Client: I have an antibody Fv aimed at the pyocin activator protein PrtN from Rhodobacterales, possibly just one domain of it.

The target sequence is MKTIDLLLARFGGEPVIPLEIAANYWNYKPDTLKQKIDDGEIRIPYFSLDDASQKARRVVRLTDLAALIDLKYSAATAKFHDRWAELDAV

The starting design is VH: EVQLVESGGGLVQPGGSLRLSCATSGYFSDIWSIHWVRQAPGKGLEWVASIFVLSGNINYNQRFKGRFTISLDKSKRTAYLQMNSLRAEDTAVYYCASQGLSGDDYWGQGTLVTVSS VL: DIQMTQSPSSLSASVGDRVTITCRASQSLSFLFVNFLHWYQQKPGKAPKVLISYASNLKSGVPSRFSGSGSGTDFTLTISSLQPEDFATYYCQHEYAGRWTFGQGTKVEIK

In silico complex, binder last:
Amino acid sequence: MKTIDLLLARFGGEPVIPLEIAANYWNYKPDTLKQKIDDGEIRIPYFSLDDASQKARRVVRLTDLAALIDLKYSAATAKFHDRWAELDAV
Amino acid sequence: EVQLVESGGGLVQPGGSLRLSCATSGYFSDIWSIHWVRQAPGKGLEWVASIFVLSGNINYNQRFKGRFTISLDKSKRTAYLQMNSLRAEDTAVYYCASQGLSGDDYWGQGTLVTVSS
Amino acid sequence: DIQMTQSPSSLSASVGDRVTITCRASQSLSFLFVNFLHWYQQKPGKAPKVLISYASNLKSGVPSRFSGSGSGTDFTLTISSLQPEDFATYYCQHEYAGRWTFGQGTKVEIK
């Protein structure tokens, strides 16, 4: 099952989630997540659905969150296989 | 900031119908979802239904078997709970609550529904 | 369906006591390391108020004597030093796909 399918199931089919909910994946406050995205530390866009008030409607697209999770998983999997290959060489 | 005010409660006979309103004021653009939650006298909280403002997706507690319908009129910034085929066990205070896009949660004061002969 | 059971159903304690309330779920409430479990306080005649979101996040304006912990199926709300205004009923609540489930509640009475 793809990561995006799991996220859509969790969030009732919503294509976006509030920045605060996304921030829970890092255990951050929403402003902290915003700062880390702005600084390039976390590579996922946030945006506003209401152009008149950018502050009040910051959201993250679930497809972007899924892609980030999959990227992090791929990196972790590579480290895991390298470690186990090293340990198994005994 | 968002404020929620329920209305439409009252006395109704078994088998009757009633429509509750949840009027929102303040920053409606911040609302992600609206929920109805009820509490029978001396009892705990029971979730009834929800609607996502952006998608219009609706979820129901199956316990009510299609007797209750949630809806949202965005132009009036008001959510509704249509309750049909009311029974004595539906007697409760009915709250509306919202989850905000900014992460704030809001609850109304509740409206009492009494179903009695 | 997920069932959530709070313990105890009621308790009495003195001002200054440490109070713990547990919530146990029939299935894990964790998804990708986030716990979708919230704690509410309800005083008589009032609407419920969220104290803690996502197991451990203290909501703005909530006194620091309240804290939440736990993961998976077992969660705890702690009041480190009970105050007279903490007389209330406390609920755990799970959210999934736009659906909410409440525990049965724990009534806290001050001796």
């Amino acid at each position: 099952m793809k990561t995006i399918d799991l996220l859509l199931a969790r969030f009732g089919g919503e294509p976006v989630i509030p920045l605060e909910i996304a921030a829970n994946y890092w255990n951050y406050k929403p402003d902290t997540l915003k700062q880390k995205i702005d600084d390039g530390e976390i590579r996922i866009p946030y945006f506003s659905l209401d152009d008149a008030s950018q502050k009040a409607r910051r959201v993250v697209r679930l497809t972007d969150l899924a892609a980030l999770i999959d990227l992090k998983y791929s990196a972790a999997t590579a480290k895991f296989h390298d470690r186990w290959a090293e340990l198994d060489a005994v | 900031e968002v404020q929620l005010v329920e209305s439409g409660g009252g006395l109704v006979q078994p088998g009757g119908s009633l429509r509750l309103s949840c009027a929102t004021s303040g920053y409606f653009s911040d609302i992600w979802s609206i929920h109805w939650v009820r509490q029978a006298p001396g009892k705990g909280l029971e979730w009834v239904a929800s609607i996502f403002v952006l998608s219009g997706n609706i979820n129901y507690n199956q316990r009510f078997k299609g007797r209750f319908t949630i809806s949202l009129d965005k132009s009036k910034r008001t959510a509704y709970l249509q309750m049909n085929s009311l029974r004595a066990e539906d007697t409760a205070v009915y709250y509306c609550a919202s989850q905000g896009l900014s992460g704030d949660d809001y609850w109304g004061q509740g409206t009492l529904v009494t179903v009695s002969s | 369906d997920i069932q959530m059971t709070q313990s105890p159903s009621s308790l009495s304690a003195s001002v200054g006591d440490r109070v713990t309330i547990t919530c146990r779920a029939s299935q894990s409430l964790s998804f990708l390391f986030v716990n979708f479990l919230h704690w509410y306080q309800q005083k008589p005649g009032k609407a419920p108020k969220v104290l803690i979101s996502y197991a451990s996040n203290l909501k703005s304006g909530v006194p620091s004597r309240f804290s939440g912990s736990g993961s998976g199926t077992d969660f705890t709300l702690t009041i480190s030093s009970l105050q007279p205004e903490d007389f209330a009923t406390y609920y755990c609540q799970h959210e999934y796909a736009g659906r909410w489930t409440f525990g049965q509640g724990t009534k806290v009475e001050i001796k």

How does it sit?

Consultant: Every structure and binding effect here is computed, not measured. Numbering runs sequentially along each chain. The light chain covers a helical face of the target, with F31, F36 and Y96 against target R10, and L32 and V34 against target Y25. The heavy chain takes the neighboring surface: CDR-H2 meets target E14 and L49, W32 and L101 share target P18, and Y27 reaches target D50.

Client: Does heavy-chain Y27R weaken or strengthen the grip?

Consultant: It weakens it, by prediction. This CDR-H1 tyrosine hydrogen-bonds to target D50 and S53. Arginine could in principle pair with D50, but target K55 and R57 may repel it. The mutant has no reliable pose, so that is only inference.

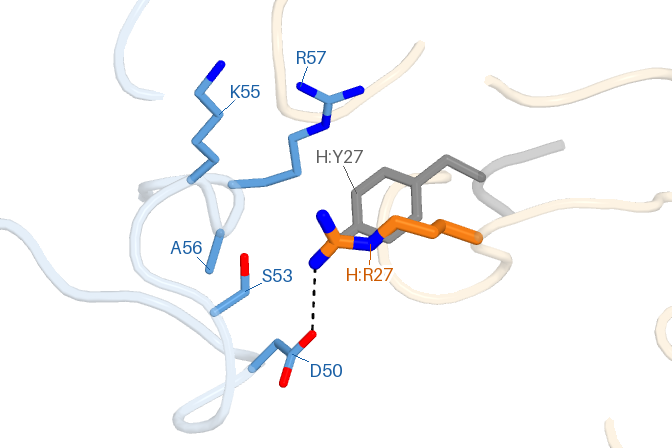
Heavy-chain Y27R near target D50, S53, K55 and R57, with the old side chain gray, the new one orange and target residues blue. In every panel, a dashed line is a polar contact in that particular model; the discussion ignores those that don't recur across predictions.

Client: Is heavy-chain F52K an upgrade over the incumbent, the best design so far?

Consultant: No, a predicted downgrade. The CDR-H2 ring packs against target E14, and the lysine mutant cannot be placed with confidence. A flat surface apparently serves better here than a complementary charge.

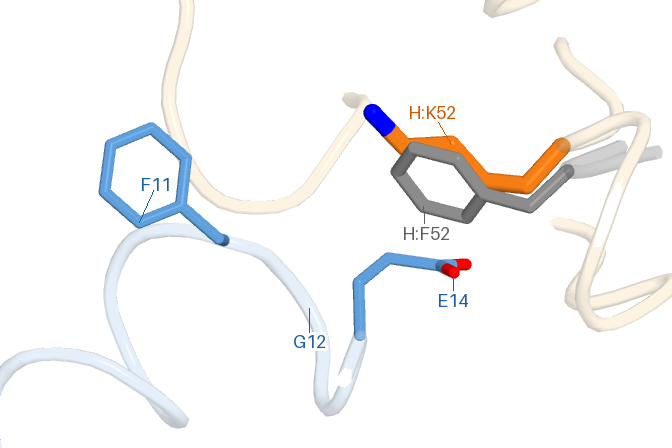
Heavy-chain F52K beside target F11, G12 and E14.

Client: Heavy-chain S55L with light-chain Y96D and A97S: good idea or bad?

Consultant: Bad idea; modelled binding drops. Heavy-chain S55 hydrogen-bonds to target E14, which leucine's side chain cannot do. In CDR-L3, Y96 rests on target A9 and R10, and A97 bonds backbone to backbone with R10. The new pose is uncertain, and no single change can be blamed.

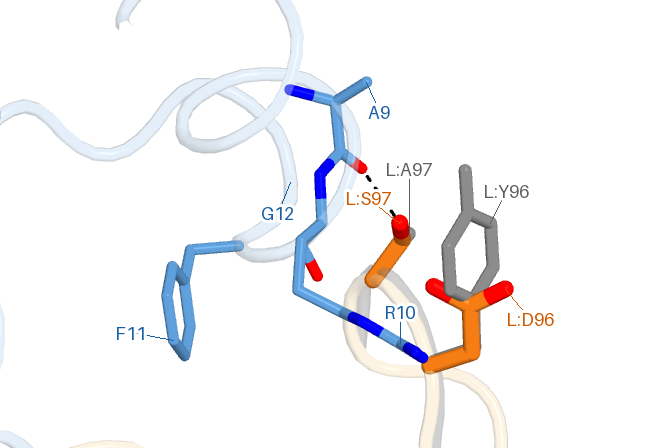
Light-chain A97S and Y96D beside target A9, R10, F11 and G12.

Client: Which direction does binding move with light-chain A97D?

Consultant: Downward, in the prediction, with no dependable pose. Alanine's bond to target R10 uses the backbone, so a charge adds nothing to it. Aspartate may be hard to accommodate so close to the target's main chain.

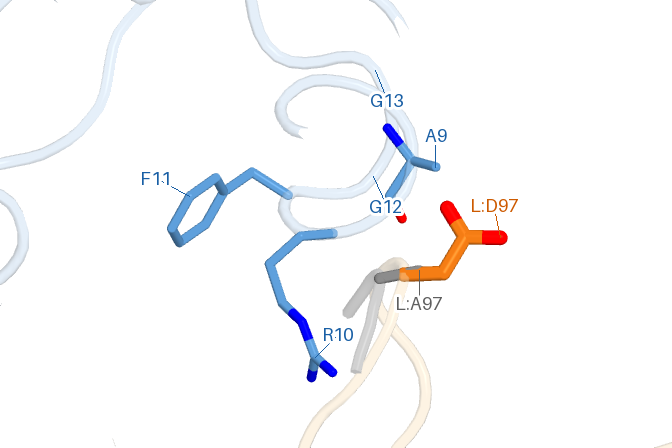
Light-chain A97D beside the target stretch from A9 to G13.

Client: Does heavy-chain G103F give better affinity than the incumbent has?

Consultant: No, poorer predicted affinity. This CDR-H3 glycine only grazes target E20, and the mutant's placement is unresolved. A ring might crowd that spot, or the loop may need glycine's flexibility.

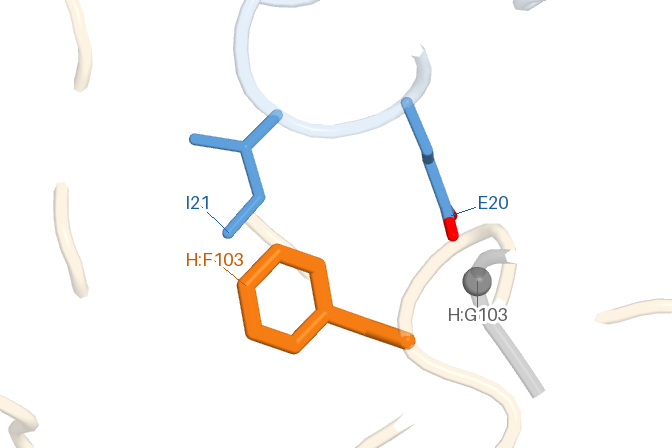
Heavy-chain G103F laid onto the earlier design's pose, near target E20 and I21.

Client: How does light-chain Y96Q look for binding?

Consultant: Poor; computed binding deteriorates. No trustworthy pose emerges, but glutamine probably cannot replace the broad face that tyrosine lays on target A9 and R10.

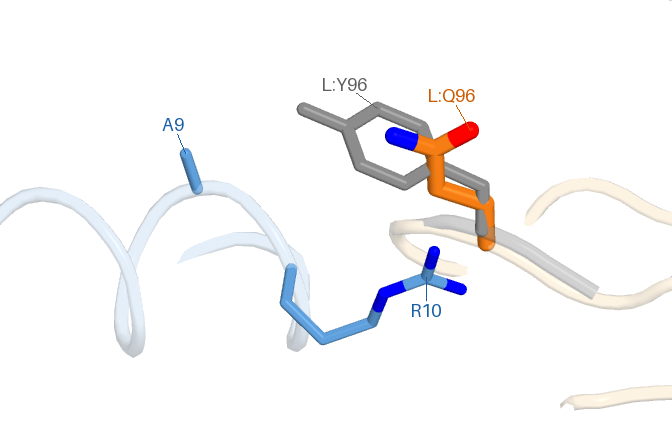
Light-chain Y96Q beside target A9 and R10.

Client: Does light-chain F36E loosen or tighten the hold?

Consultant: It is predicted to tighten it, making this mutant the incumbent. The CDR-L1 phenylalanine packs on target R10 and F11. Glutamate gives up F11 but stays against R10 and forms a salt bridge with it, which plausibly explains the gain.

Elsewhere, light-chain F31 gains target Y25, Y54 takes over N57's hydrogen bond to target N24, and E95 loses its backbone bond to R10. Heavy-chain S29 picks up a hydrogen bond to target D50.

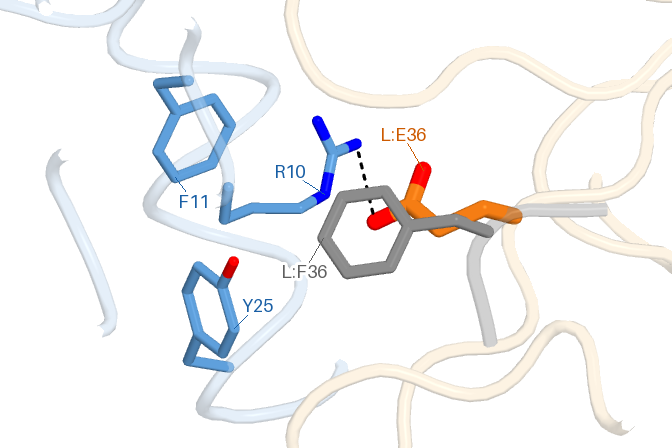
Light-chain F36E among target R10, F11 and Y25.

Client: Is light-chain L32I an upgrade?

Consultant: No, it's computed as a downgrade. This CDR-L1 leucine lies against target Y25, and the mutant finds no convincing pose. Isoleucine is similarly hydrophobic but branches closer to the backbone, so shape probably matters.

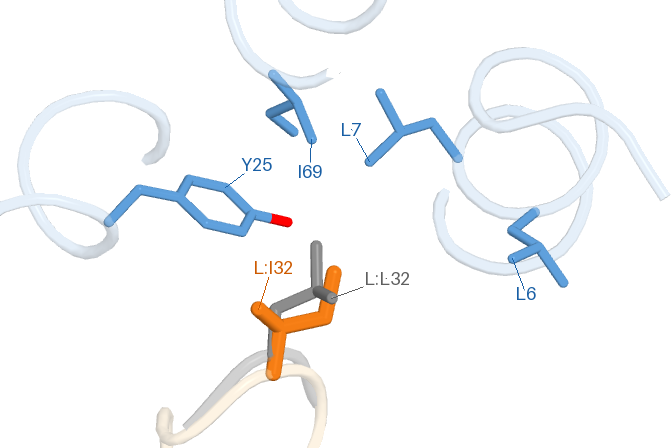
Light-chain L32I near target L6, L7, Y25 and I69.

Client: Heavy-chain L54K: good idea or bad?

Consultant: Bad idea; predicted binding drops sharply. In the starting design, this CDR-H2 leucine meets target L49. The lysine mutant's position is unclear, but a charge likely suits that hydrophobic neighbor poorly.

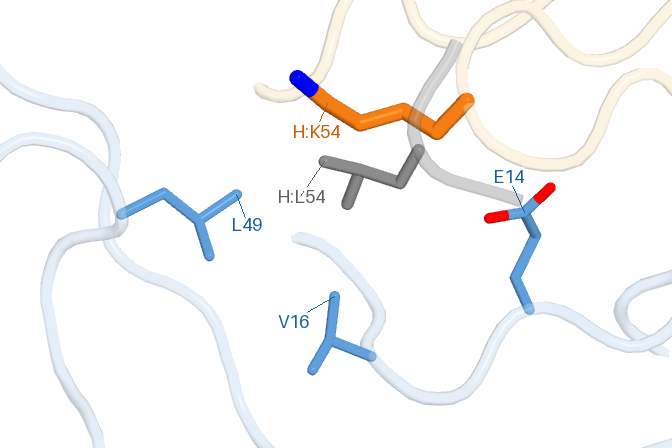
Heavy-chain L54K near target E14, V16 and L49.

Client: Which way does binding move with heavy-chain Y27F plus light-chain F31L and Y96E?

Consultant: Steeply downward, as modelled. In the incumbent, heavy-chain Y27 just brushes target K55, light-chain F31 covers target L7, R10 and Y25, and Y96 covers A9 and R10. Removing both light-chain rings could be costly, but the changes come together and leave no credible pose.

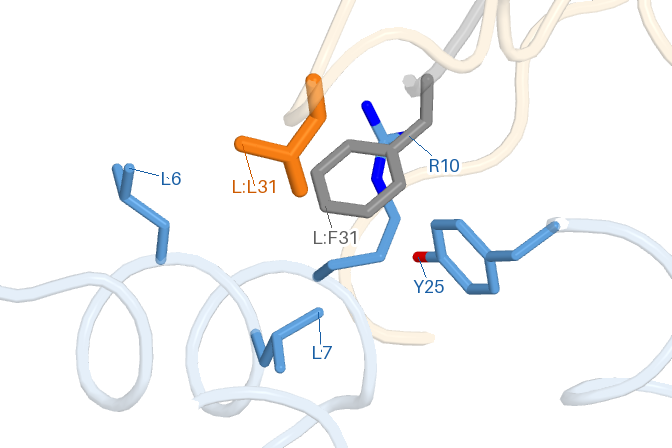
Light-chain F31L near target L6, L7, R10 and Y25.

Client: Does heavy-chain L101Y give better affinity than the incumbent has?

Consultant: Yes, better predicted affinity, so it is carried forward alongside light-chain E36. In the incumbent, this CDR-H3 leucine packs only on target R57. Tyrosine spans target P18, L49, R57 and V59, suggesting that the larger ring fills a mostly hydrophobic patch.

Heavy-chain G103 also gains a backbone hydrogen bond to target E20, while S29 loses its bond to D50 and W32 lets go of target E14 and I17.

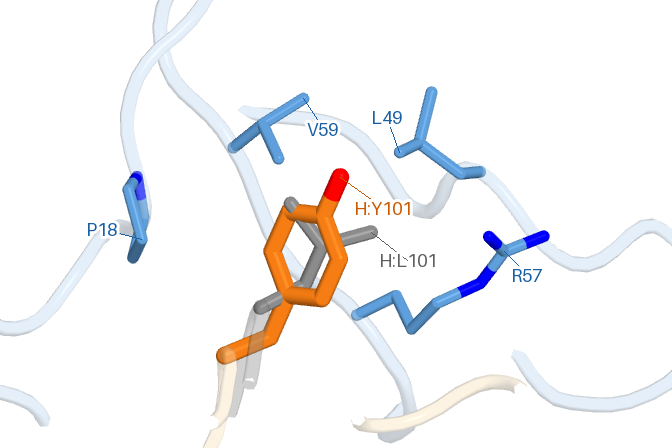
Heavy-chain L101Y among target P18, L49, R57 and V59.

Client: How does heavy-chain S55E with light-chain F31Y and L32V look?

Consultant: Very poor; expected binding deteriorates badly, and the pose is unsettled. Heavy-chain S55's hydrogen bond to target E14 gives way to a possible clash of like charges. On the light chain, F31 adds a hydroxyl near target L7, R10 and Y25, and L32 shortens beside Y25. Any of these could contribute.

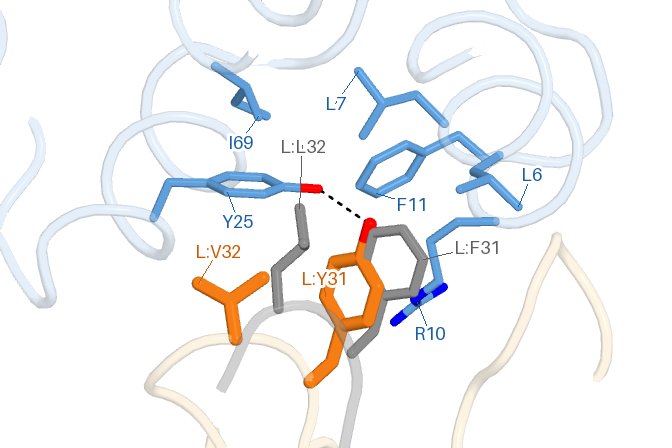
Light-chain F31Y and L32V near target L6, L7, R10 and Y25.

Client: Does light-chain F31D weaken or strengthen the grip?

Consultant: It weakens it greatly in the prediction. The ring that packs on target L7, R10 and Y25 goes, and the mutant cannot be reliably positioned. Aspartate might pair with R10, but light-chain E36 already does, so the acids may compete or repel.

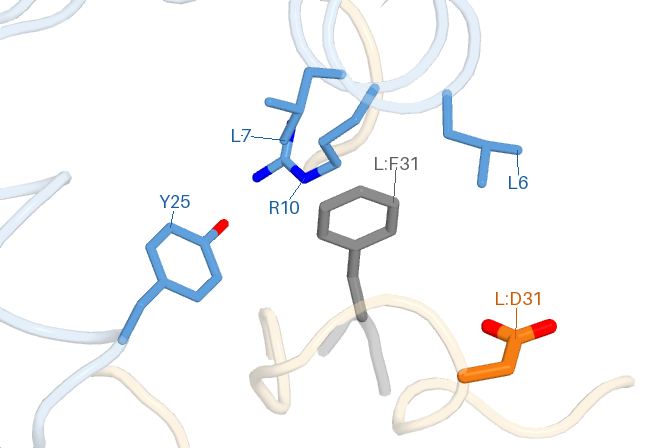
Light-chain F31D laid onto the earlier design's pose, near target L6, L7, R10 and Y25.

Client: Is heavy-chain F52N an upgrade?

Consultant: No, a large predicted downgrade, with no firm pose. Asparagine could hydrogen-bond to target E14, but like lysine it lacks the ring that packs there, which seems to be what counts.

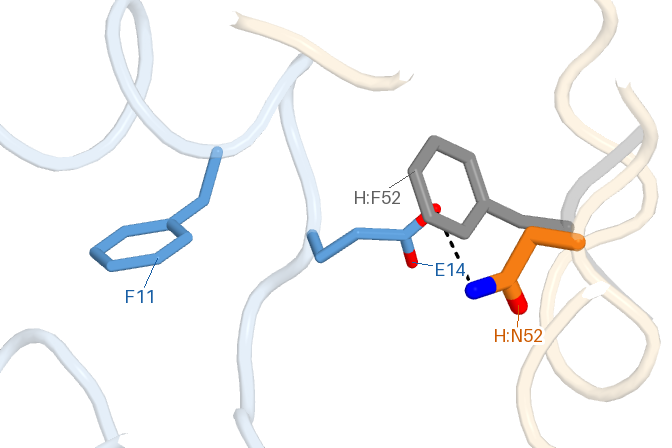
Heavy-chain F52N beside target F11 and E14.

Client: Light-chain Y96D by itself: good idea or bad?

Consultant: Bad idea; computed binding falls a long way. The mutant's pose is doubtful, but as with glutamine, lost packing on target A9 and R10 is the likely cause. Being near an arginine does not make every position suitable for an acid.

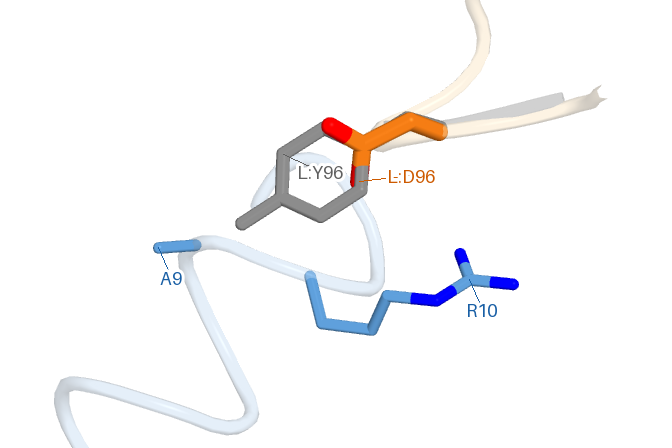
Light-chain Y96D beside target A9 and R10.

Client: Which direction does binding move with light-chain F31W?

Consultant: Far downward, by prediction. Tryptophan keeps phenylalanine's contacts with target L7, R10 and Y25 and adds L6, while light-chain Y96 slips off target A9. Those contacts don't explain so large a fall.

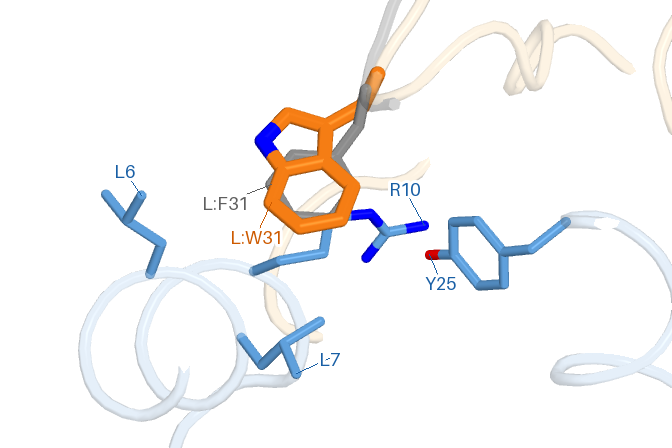
Light-chain F31W among target L6, L7, R10 and Y25.

Client: Does heavy-chain F52L with light-chain Y54F and E95V give better affinity?

Consultant: No, much poorer modelled affinity. Heavy-chain F52 loses its ring beside target E14. Light-chain Y54, in CDR-L2, loses the hydroxyl it can offer target N24, and E95 loses the charge behind its salt bridge to target R10. No secure pose results, and the effects cannot be separated.

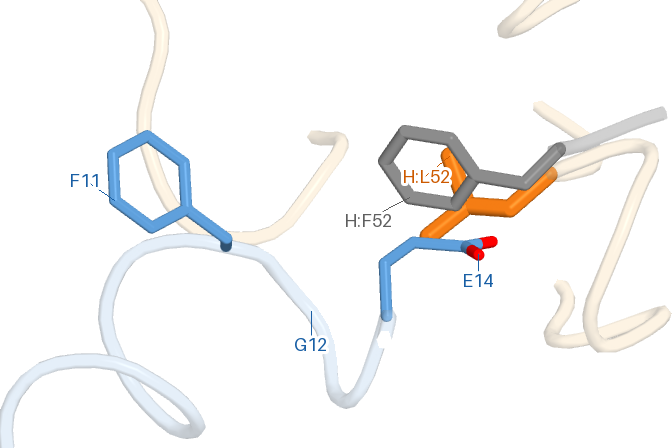
Heavy-chain F52L beside target F11, G12 and E14.

Client: How does heavy-chain S29E with light-chain F31D and E36F look?

Consultant: Promising: predicted binding improves, and this mutant becomes the incumbent. In CDR-H1, heavy-chain E29 keeps serine's packing on target R57 and adds a backbone hydrogen bond to it. Light-chain D31 trades packing on target L7, R10 and Y25 for a salt bridge with R10. The restored F36 gives up its own salt bridge and again covers R10 and F11.

Elsewhere on the light chain, L32 reaches target L7, H94 hydrogen-bonds to R10, and N57 takes the N24 bond back from Y54. Heavy-chain N57 loses its bond to target G12, and G103 its bond to E20.

F31D alone is strongly unfavorable beside E36, so R10 may prefer an acid at one of these positions and a ring at the other. That remains inference, since S29E arrives too and no change is isolated.

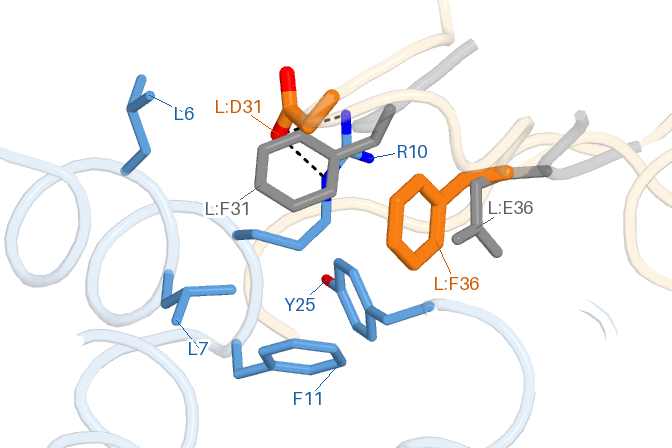
Light-chain F31D and E36F near target L7, R10, F11 and Y25.

Client: Which design comes out best overall?

Consultant: That mutant, which differs from the start by heavy-chain S29E and L101Y and light-chain F31D. It is predicted to bind far better than the starting design, with moderate confidence in its interface.

Its sequence is VH: EVQLVESGGGLVQPGGSLRLSCATSGYFEDIWSIHWVRQAPGKGLEWVASIFVLSGNINYNQRFKGRFTISLDKSKRTAYLQMNSLRAEDTAVYYCASQGYSGDDYWGQGTLVTVSS VL: DIQMTQSPSSLSASVGDRVTITCRASQSLSDLFVNFLHWYQQKPGKAPKVLISYASNLKSGVPSRFSGSGSGTDFTLTISSLQPEDFATYYCQHEYAGRWTFGQGTKVEIK

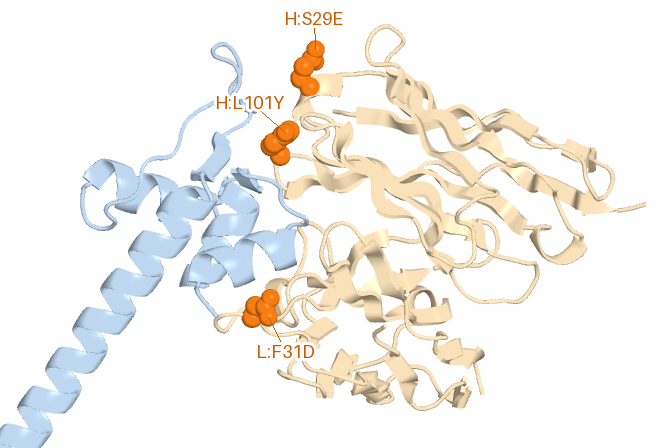
The whole final complex, with the target pale blue, the binder pale orange and side chains that differ from the start as orange spheres.

Client: So what does this target want from a binder?

Consultant: The predictions favor surrounding target R10 with both charge and aromatic packing. On the light chain, that means an acid at 31 or 36 with phenylalanine at the other, tyrosine at 96, and alanine at 97 for the close backbone contact. Light-chain leucine at 32 suits target L7 and Y25.

On the heavy chain, they favor tyrosine at 101 over target P18, L49, R57 and V59. Target E14 is best served by phenylalanine at 52, with small hydrogen-bonding side chains at 55 and 57. Tyrosine at 27 and glutamate at 29 meet target D50 and R57, though the glutamate's own contribution is unknown.

They disfavor positive charges at heavy-chain 27, 52 and 54, and bulk at heavy-chain 103. On the light chain, avoid tryptophan at 31, isoleucine at 32, acids at 96 or 97, and acids at 31 and 36 together.